Q: The target is a bacterial XRE family transcriptional regulator: MVNERTKVNYKPLWKILIDRDMSKAQIREEASIARSTVFKMVNNEYVAMDVLVRICMAFGCGMDDIVEIERQ

The starting nanobody, numbered sequentially, is: QVQLQESGGGLVQAGGSLRLSCAASAATISSYNMGWYRQAPGKERAAAAAALSDGIIWAADSVKGRFTISRDNAKNTVYLQMNSLKPEDTAVYYCAAVNRRSGGRQYWGQGTQVTVSS

Predicted complex (target, then binder):
């Protein structure tokens, strides 16, 4: 292995929700994603790329607006 | 204010190919997330493919390897190349543009029918 596993967080997405006065249930409906997937995101776990794309299409944002890559 | 017009739909036999076009006007698509959605009879509209403004290309698992989205910013047009078509791909296909800037306003075309016969 050349690199350690990269960590991610979804703080940018949670900020968008706060700024727009939206709940996580509204994200699930707008982006058609499962409750278990939102749970993974809350716990800063990886999710499938299709989840992130659906969020980008639902909210009109780019990938860097919803996920942040952490450095050691 | 972007306006979208789909074309290229029609009747095709299973295993065949079809290329959909989505011509945009009234705005350039370079700053938009672009997508193709489809809605089969009695089902909800679902995303099939997307080309995000930052260069990310995505396709749903049900069409991956068979459908390819592309964009030509110079022609202000988005394409959906559909290969190895199946009867399950029968649907109305919609082009969508999402303004990445202020608030994510969504714009839609009128749709184009794709019918895949067995």
């Amino acid at each position: 292995m050349v690199n350690e596993r990269t960590k991610v967080n979804y703080k940018p997405l949670w900020k968008i929700l706060i700024d727009r006065d939206m709940s996580k249930a509204q994200i699930r409906e707008e982006a058609s994603i499962a409750r278990s997937t939102v749970f993974k995101m809350v716990n800063n776990e990886y999710v499938a790329m299709d989840v992130l794309v659906r969020i980008c299409m639902a909210f009109g944002c780019g990938m860097d607006d919803i996920v942040e890559i952490e450095r050691q | 204010q972007v306006q979208l017009q789909e074309s290229g739909g029609g009747l095709v036999q299973a295993g065949g190919s079809l290329r959909l076009s989505c011509a945009a006007s009234a705005a350039t698509i370079s700053s938009y997330n672009m997508g193709w959605y489809r809605q089969a009879p009695g089902k909800e509209r679902a995303a099939a493919a997307a080309a995000l403004s930052d260069g990310i290309i995505w396709a749903a698992d049900s069409v991956k390897g068979r459908f390819t989205i592309s964009r030509d910013n110079a022609k202000n047009t988005v394409y959906l190349q559909m290969n190895s078509l199946k009867p399950e791909d029968t649907a109305v296909y919609y082009c969508a543009a999402v303004n990445r800037r202020s608030g994510g306003r969504q714009y839609w075309g009128q749709g184009t029918q794709v019918t895949v016969s067995s």

A: All structures and binding outcomes here are predictions, with no experimental measurements behind them.

Q: In the first round, is p.Arg100Pro + p.Gly103Pro expected to bind less well than the starting design?

A: Yes, far weaker binding is predicted. In CDR3, Arg100 lies along the target's Gly60–Gly62 loop and forms salt bridges with Asp64 and Asp65, while Gly103 grazes Arg20 and Phe59. The variant has no reliable modelled placement. The prolines remove a charge and restrict the backbone, and either change could hurt. The starting design remains the parent, the best so far.

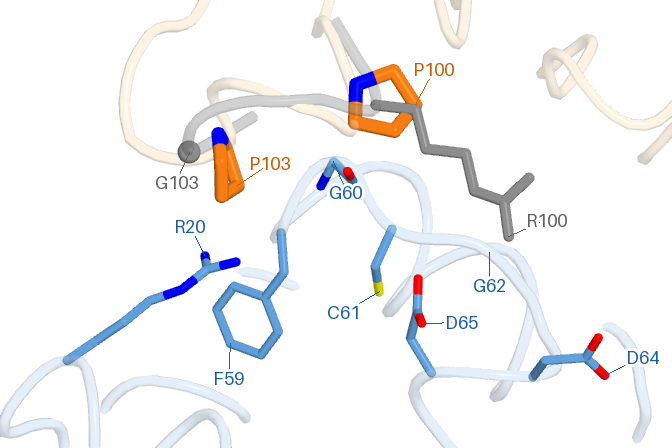
The p.Arg100Pro + p.Gly103Pro sites by target Arg20, Phe59–Gly62, Asp64 and Asp65, with old side chains gray, new ones orange and target residues blue. Dashes in these pictures mark polar contacts in a single prediction; the description keeps to bonds found in a majority of the models.

Q: Is the predicted effect of p.Asn99Gln + p.Gly103Phe on affinity positive, negative or null?

A: Positive. Gln99 only brushes target Gly60, as asparagine did. Phe103, however, settles against the target's Ile16, Arg20, Phe59 and Cys61 and makes a backbone hydrogen bond with Phe59, although binder Arg100 slips off Gly60. Covering this largely nonpolar patch may help, but the replacements are not separated. Both enter the parent.

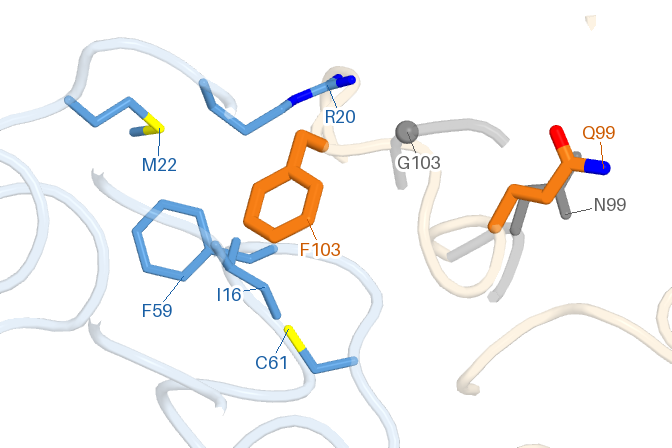
The p.Asn99Gln + p.Gly103Phe replacements, with target Ile16, Arg20, Phe59 and Cys61.

Q: Should p.Ala96Phe be considered a predicted gain-of-binding variant?

A: No, it is predicted to lose binding. At the base of CDR3, the ring presses on target Met57, which alanine hardly reaches, but binder Gln106 loses its hydrogen bond to that residue's backbone. The bulk may displace its neighbours, and Ala96 stays.

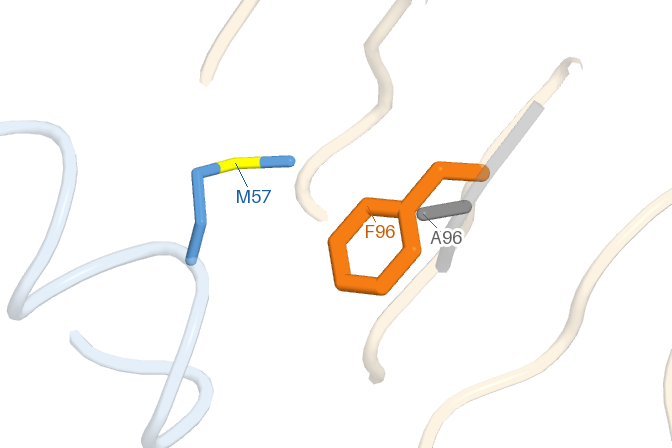
The p.Ala96Phe replacement beside target Met57.

Q: How does p.Asn33Ile change predicted binding?

A: It erodes it severely. Asn33 in CDR1 hydrogen-bonds to the backbone of target Cys56 and Cys61, where a helix gives way to a loop. Isoleucine's side chain cannot make those bonds, which probably explains why no dependable complex emerges. Asn33 is retained.

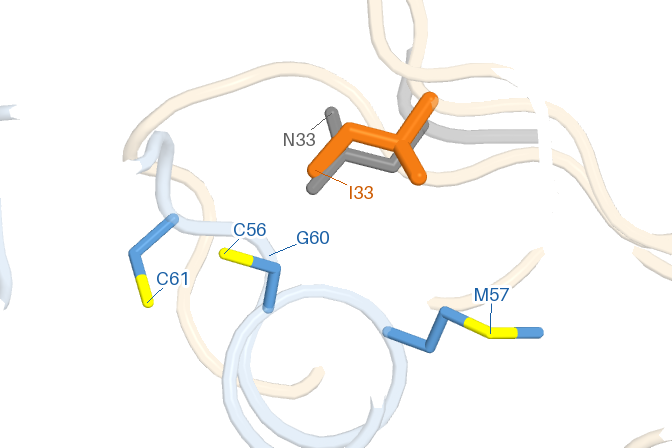
The p.Asn33Ile replacement near target Cys56, Met57, Gly60 and Cys61.

Q: Is p.Asp54Ile + p.Arg101Asn predicted to bind less well than the parent?

A: Yes, much weaker binding is expected. Asp54 in CDR2 hydrogen-bonds to the backbone of target Met63, despite the like charge of Asp64 nearby. Arg101 in CDR3 has a backbone bond to target Gly60 and a salt bridge to Asp65. The variant cannot be placed with confidence, and either lost polar side chain could be responsible. Neither replacement is kept.

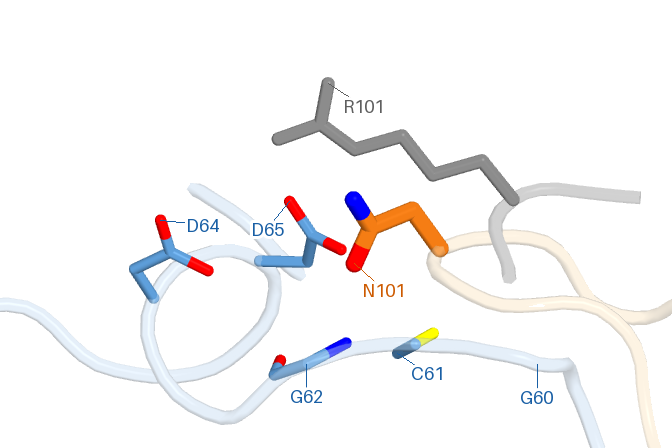
The p.Arg101Asn replacement, laid onto the parent's pose, near target Gly60–Gly62, Asp64 and Asp65.

Q: Is the computed effect of p.Ala50Val positive, negative or null?

A: Positive. Ala50 in CDR2 rests against target Met57, and valine also reaches Val53, one helical turn away. A slightly larger nonpolar side chain seems to fill this space better, even though binder Phe103 loses touch with target Cys61. Val50 joins the parent.

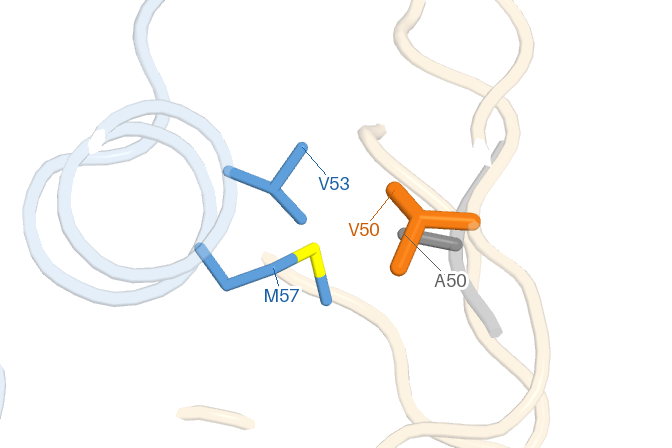
The p.Ala50Val replacement with target Val53 and Met57.

Q: Should p.Val98Ala + p.Phe103Gly be considered a predicted gain-of-binding variant?

A: No, a large loss is predicted. Val98 in CDR3 covers target Met57 and Gly60, whereas alanine keeps only Met57. Gly103 gives up the ring's packing against target Arg20 and Phe59, and the backbone bond to Phe59. Both replacements thin the interface, so the blame cannot be apportioned. The parent stands.

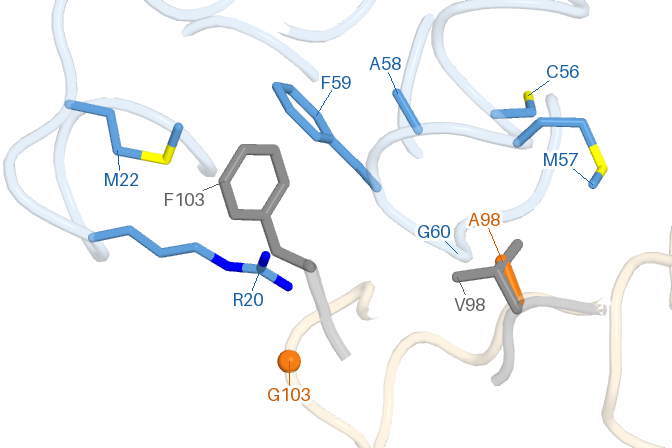
The p.Val98Ala + p.Phe103Gly replacements, with target Arg20, Met57, Phe59 and Gly60.

Q: Briefly, what is p.Gly35Gln + p.Phe103Tyr expected to do to binding?

A: Erode it sharply. Gly35 in CDR1 sits just within reach of target Met57, and Phe103 lies against Arg20 and Phe59. The variant finds no credible docked position. Glutamine may crowd Met57, or tyrosine's hydroxyl may suit its surroundings poorly. Both replacements are dropped.

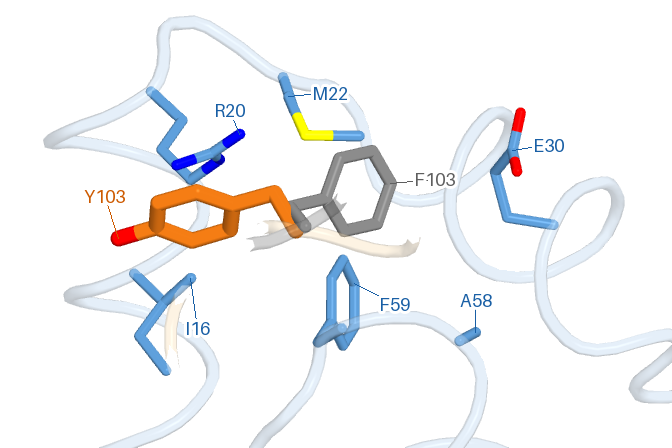
The p.Phe103Tyr replacement, laid onto the parent's pose, near target Ile16, Arg20, Met22 and Phe59.

Q: With Val50 now present, is p.Ala96Phe expected to bind less well than the parent?

A: Yes, far weaker binding is predicted. Alanine still just grazes target Met57, but this time phenylalanine leaves the complex without a trustworthy arrangement. Val50 also contacts Met57, so there may be even less room for a ring. Ala96 remains.

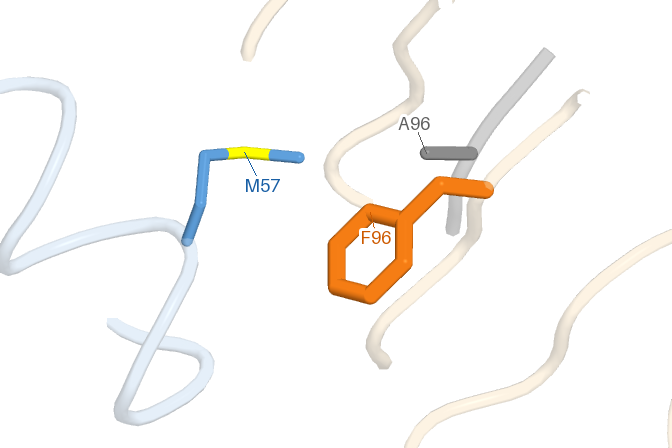
The p.Ala96Phe site in the Val50 background, with target Met57.

Q: Is the predicted effect of p.Asn33Gln + p.Phe103Ile positive, negative or null?

A: Strongly negative. Gln33 keeps the hydrogen bonds to target Cys56 and Cys61. Ile103 still meets Arg20 and Phe59 but lacks the backbone bond to Phe59. Elsewhere, binder Val98 leaves target Gly60, and binder Arg100 leaves Cys61. The fit may have shifted, though these modest changes do not fully explain so large a drop. The parent is unchanged.

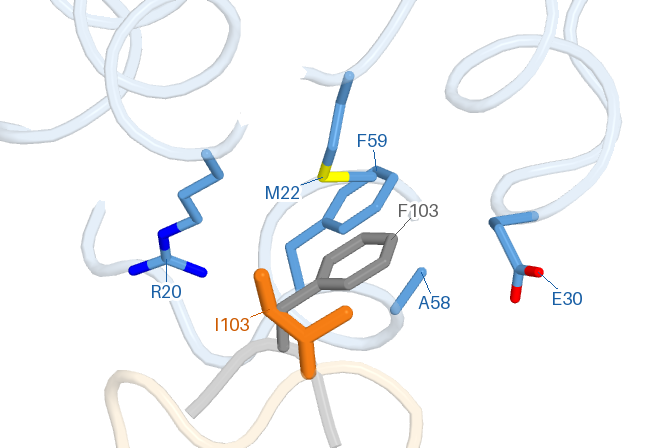
The p.Phe103Ile replacement near target Arg20, Met22 and Phe59.

Q: Should p.Ile56Phe + p.Gln106Lys be considered a predicted gain-of-binding variant?

A: Yes, it is predicted to gain binding. In CDR2, Ile56 touches target Met63, while phenylalanine spans both Met49 and Met63; flexible methionines mould well around aromatic rings. Lys106 in CDR3 gives up glutamine's hydrogen bond to the target Met57 backbone and only skims that residue, while binder Asn33 gains contact with it. The pair is carried forward, with their separate contributions unresolved.

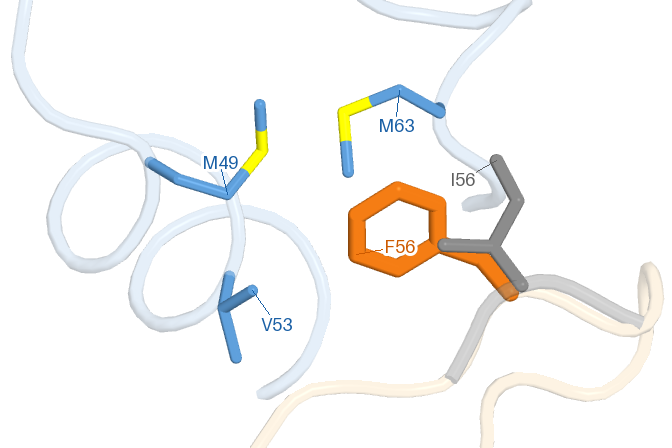
The p.Ile56Phe replacement with target Met49, Val53 and Met63.

Q: In short, how does p.Leu52Glu + p.Arg100Met change modelled binding?

A: It erodes it heavily. Leu52 in CDR2 leans on target Cys56, and Arg100 pairs with Asp65. The variant has no convincing bound arrangement. Putting a carboxylate at a nonpolar contact and removing a salt bridge are both plausible causes. Neither replacement survives.

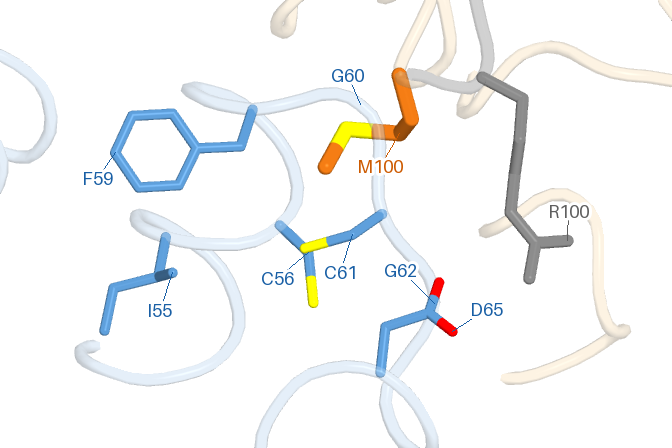
The p.Arg100Met replacement, laid onto the parent's pose, near target Gly60–Gly62 and Asp65.

Q: Is p.Gln99Ser + p.Gly104Phe predicted to bind less well than the parent?

A: No, better binding is expected. In CDR3, Phe104 preserves glycine's backbone bond to target Ala58 and adds packing against Met22, Glu30, Ala58 and Phe59. Ser99 lightly touches target Phe59 as well as Gly60.

Other contacts rearrange. Binder Arg100 takes over the backbone bond to Gly60 from Arg101, which also loses its Asp65 salt bridge. Binder Asn33 gains Gly60, Lys106 settles against Met57, and Phe103 leaves Ile16. The newly covered surface may outweigh the losses, though neither replacement is tested alone. Both enter the parent.

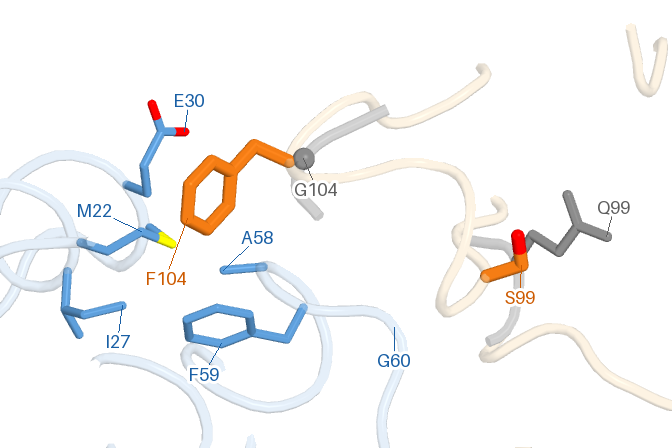
The p.Gln99Ser + p.Gly104Phe replacements, with target Met22, Glu30, Ala58, Phe59 and Gly60.

Q: Is the computed effect of p.Arg100Gln + p.Lys106Arg positive, negative or null?

A: Negative. Gln100 keeps arginine's contacts with target Gly60 and Cys61 and avoids the like charge of Arg20, but the salt bridge to Asp65 becomes a hydrogen bond. Arg106 only skims target Glu30 and Met57, whereas lysine sits snugly against Met57. Either change could account for the decline, and the parent stays.

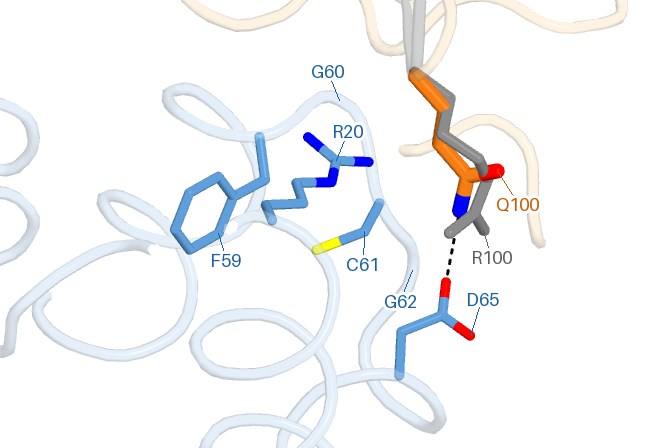
The p.Arg100Gln replacement near target Arg20, Gly60, Cys61 and Asp65.

Q: Should p.Arg100Leu be considered a predicted gain-of-binding variant?

A: No, it is expected to lose binding. Leucine retains the backbone bond to target Gly60 and nestles against Gly60 and Cys61, but cannot pair with Asp65. This lone replacement suggests that the salt bridge is worth more than relief from repulsion by target Arg20. Arg100 is kept.

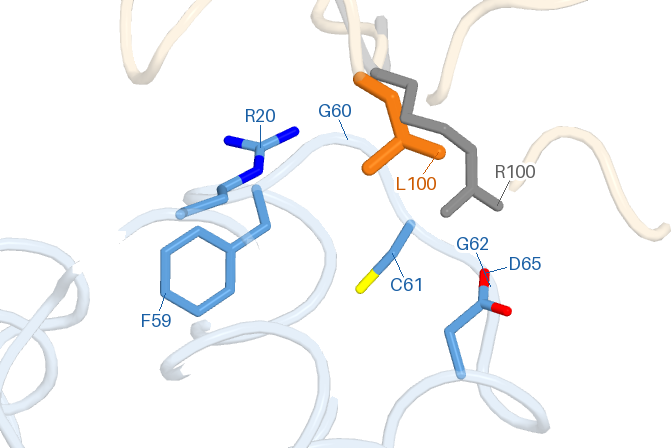
The p.Arg100Leu replacement near target Arg20, Gly60, Cys61 and Asp65.

Q: How does p.Trp58Arg + p.Ser99Asp alter predicted binding?

A: It erodes it greatly. Trp58 in CDR2 covers target Met49, Asp50 and Val53, while Ser99 sits at the edge of Phe59 and Gly60. No reliable complex is obtained. Arginine could in principle pair with Asp50, but it sacrifices a broad ring, and aspartate puts a charge beside uncharged residues. Either might be costly, and both are discarded.

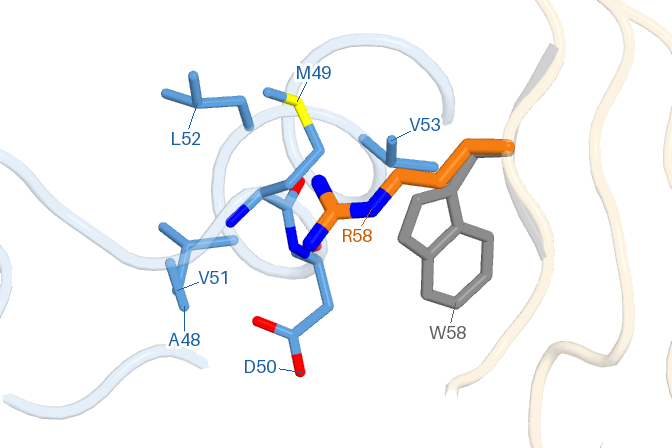
The p.Trp58Arg replacement, laid onto the parent's pose, near target Met49, Asp50 and Val53.

Q: Is p.Phe56Ile + p.Phe103Gly expected to bind less well than the parent?

A: Yes, weaker binding is predicted. Ile56 holds target Met63 but loses Met49. Gly103 abandons the ring's contact with target Arg20 and merely brushes Ala58 and Phe59. Reduced packing at either site could explain the result, so both phenylalanines stay.

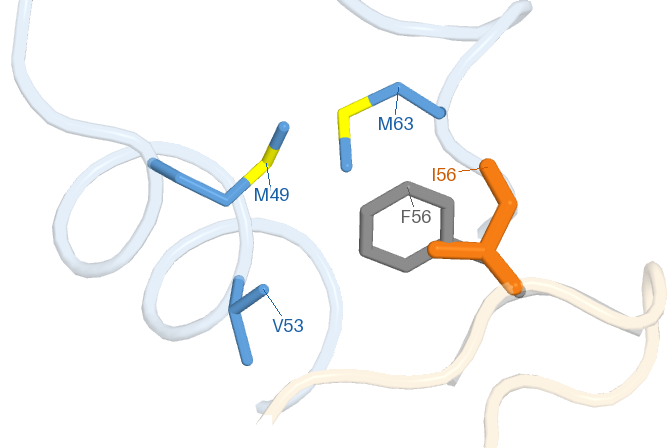
The p.Phe56Ile replacement with target Met49, Val53 and Met63.

Q: Is the predicted effect of p.Phe56Val positive, negative or null?

A: Negative. Like isoleucine, valine touches target Met63 but falls short of Met49. With nothing else replaced, this supports the inference that position 56 benefits from reaching both methionines. Phe56 is retained.

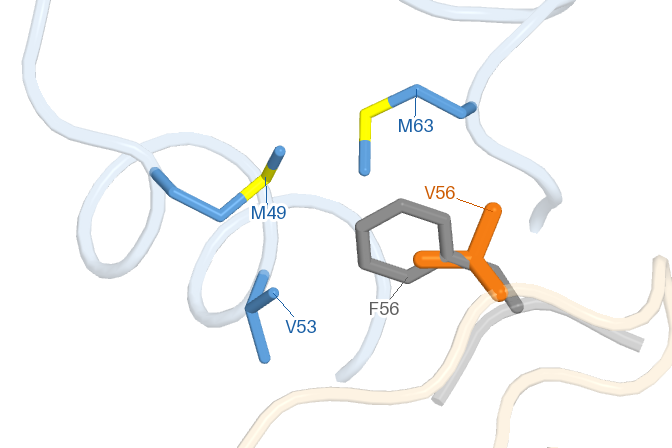
The p.Phe56Val replacement with target Met49, Val53 and Met63.

Q: Which design is best overall?

A: The current parent, which carries p.Ala50Val + p.Ile56Phe + p.Asn99Ser + p.Gly103Phe + p.Gly104Phe + p.Gln106Lys relative to the start. It is predicted to bind far better than the starting design, with a confidently modelled interface.

Its sequence is: QVQLQESGGGLVQAGGSLRLSCAASAATISSYNMGWYRQAPGKERAAAAVALSDGFIWAADSVKGRFTISRDNAKNTVYLQMNSLKPEDTAVYYCAAVSRRSFFRKYWGQGTQVTVSS

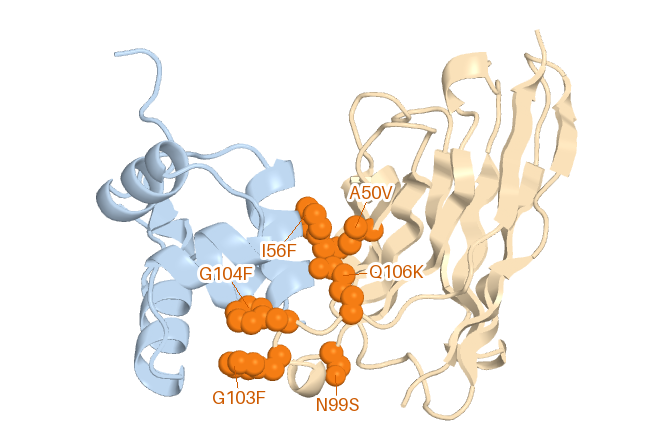
The whole final complex, with the target pale blue, the binder pale orange and side chains that differ from the start as orange spheres.

Q: What does this target want from a binder?

A: The predictions favor close nonpolar cover of the target helix running from Met49 to Phe59. Binder Tyr37, Val50, Val98 and Lys106 surround target Met57, Leu52 meets Cys56, and Trp58 covers Met49, Asp50 and Val53. Aromatic rings are favored where there is room: binder Phe56 across Met49 and Met63, Phe103 against Arg20, and Phe104 among Met22, Glu30, Ala58 and Phe59. Support for the last two comes only from paired replacements.

They also favor well-placed polar groups: binder Asn33 bonding to the target backbone at Cys56 and Cys61, Asp54 to that of Met63, and a positive Arg100 pairing with Asp65.

They disfavor a bulky ring at binder position 96, a nonpolar side chain at 33, a smaller one at 56 and loss of the charge at 100. Less certainly, since these changes come in pairs, they argue against prolines in CDR3, enlarging Gly35 and new charges at 52, 58 or 99.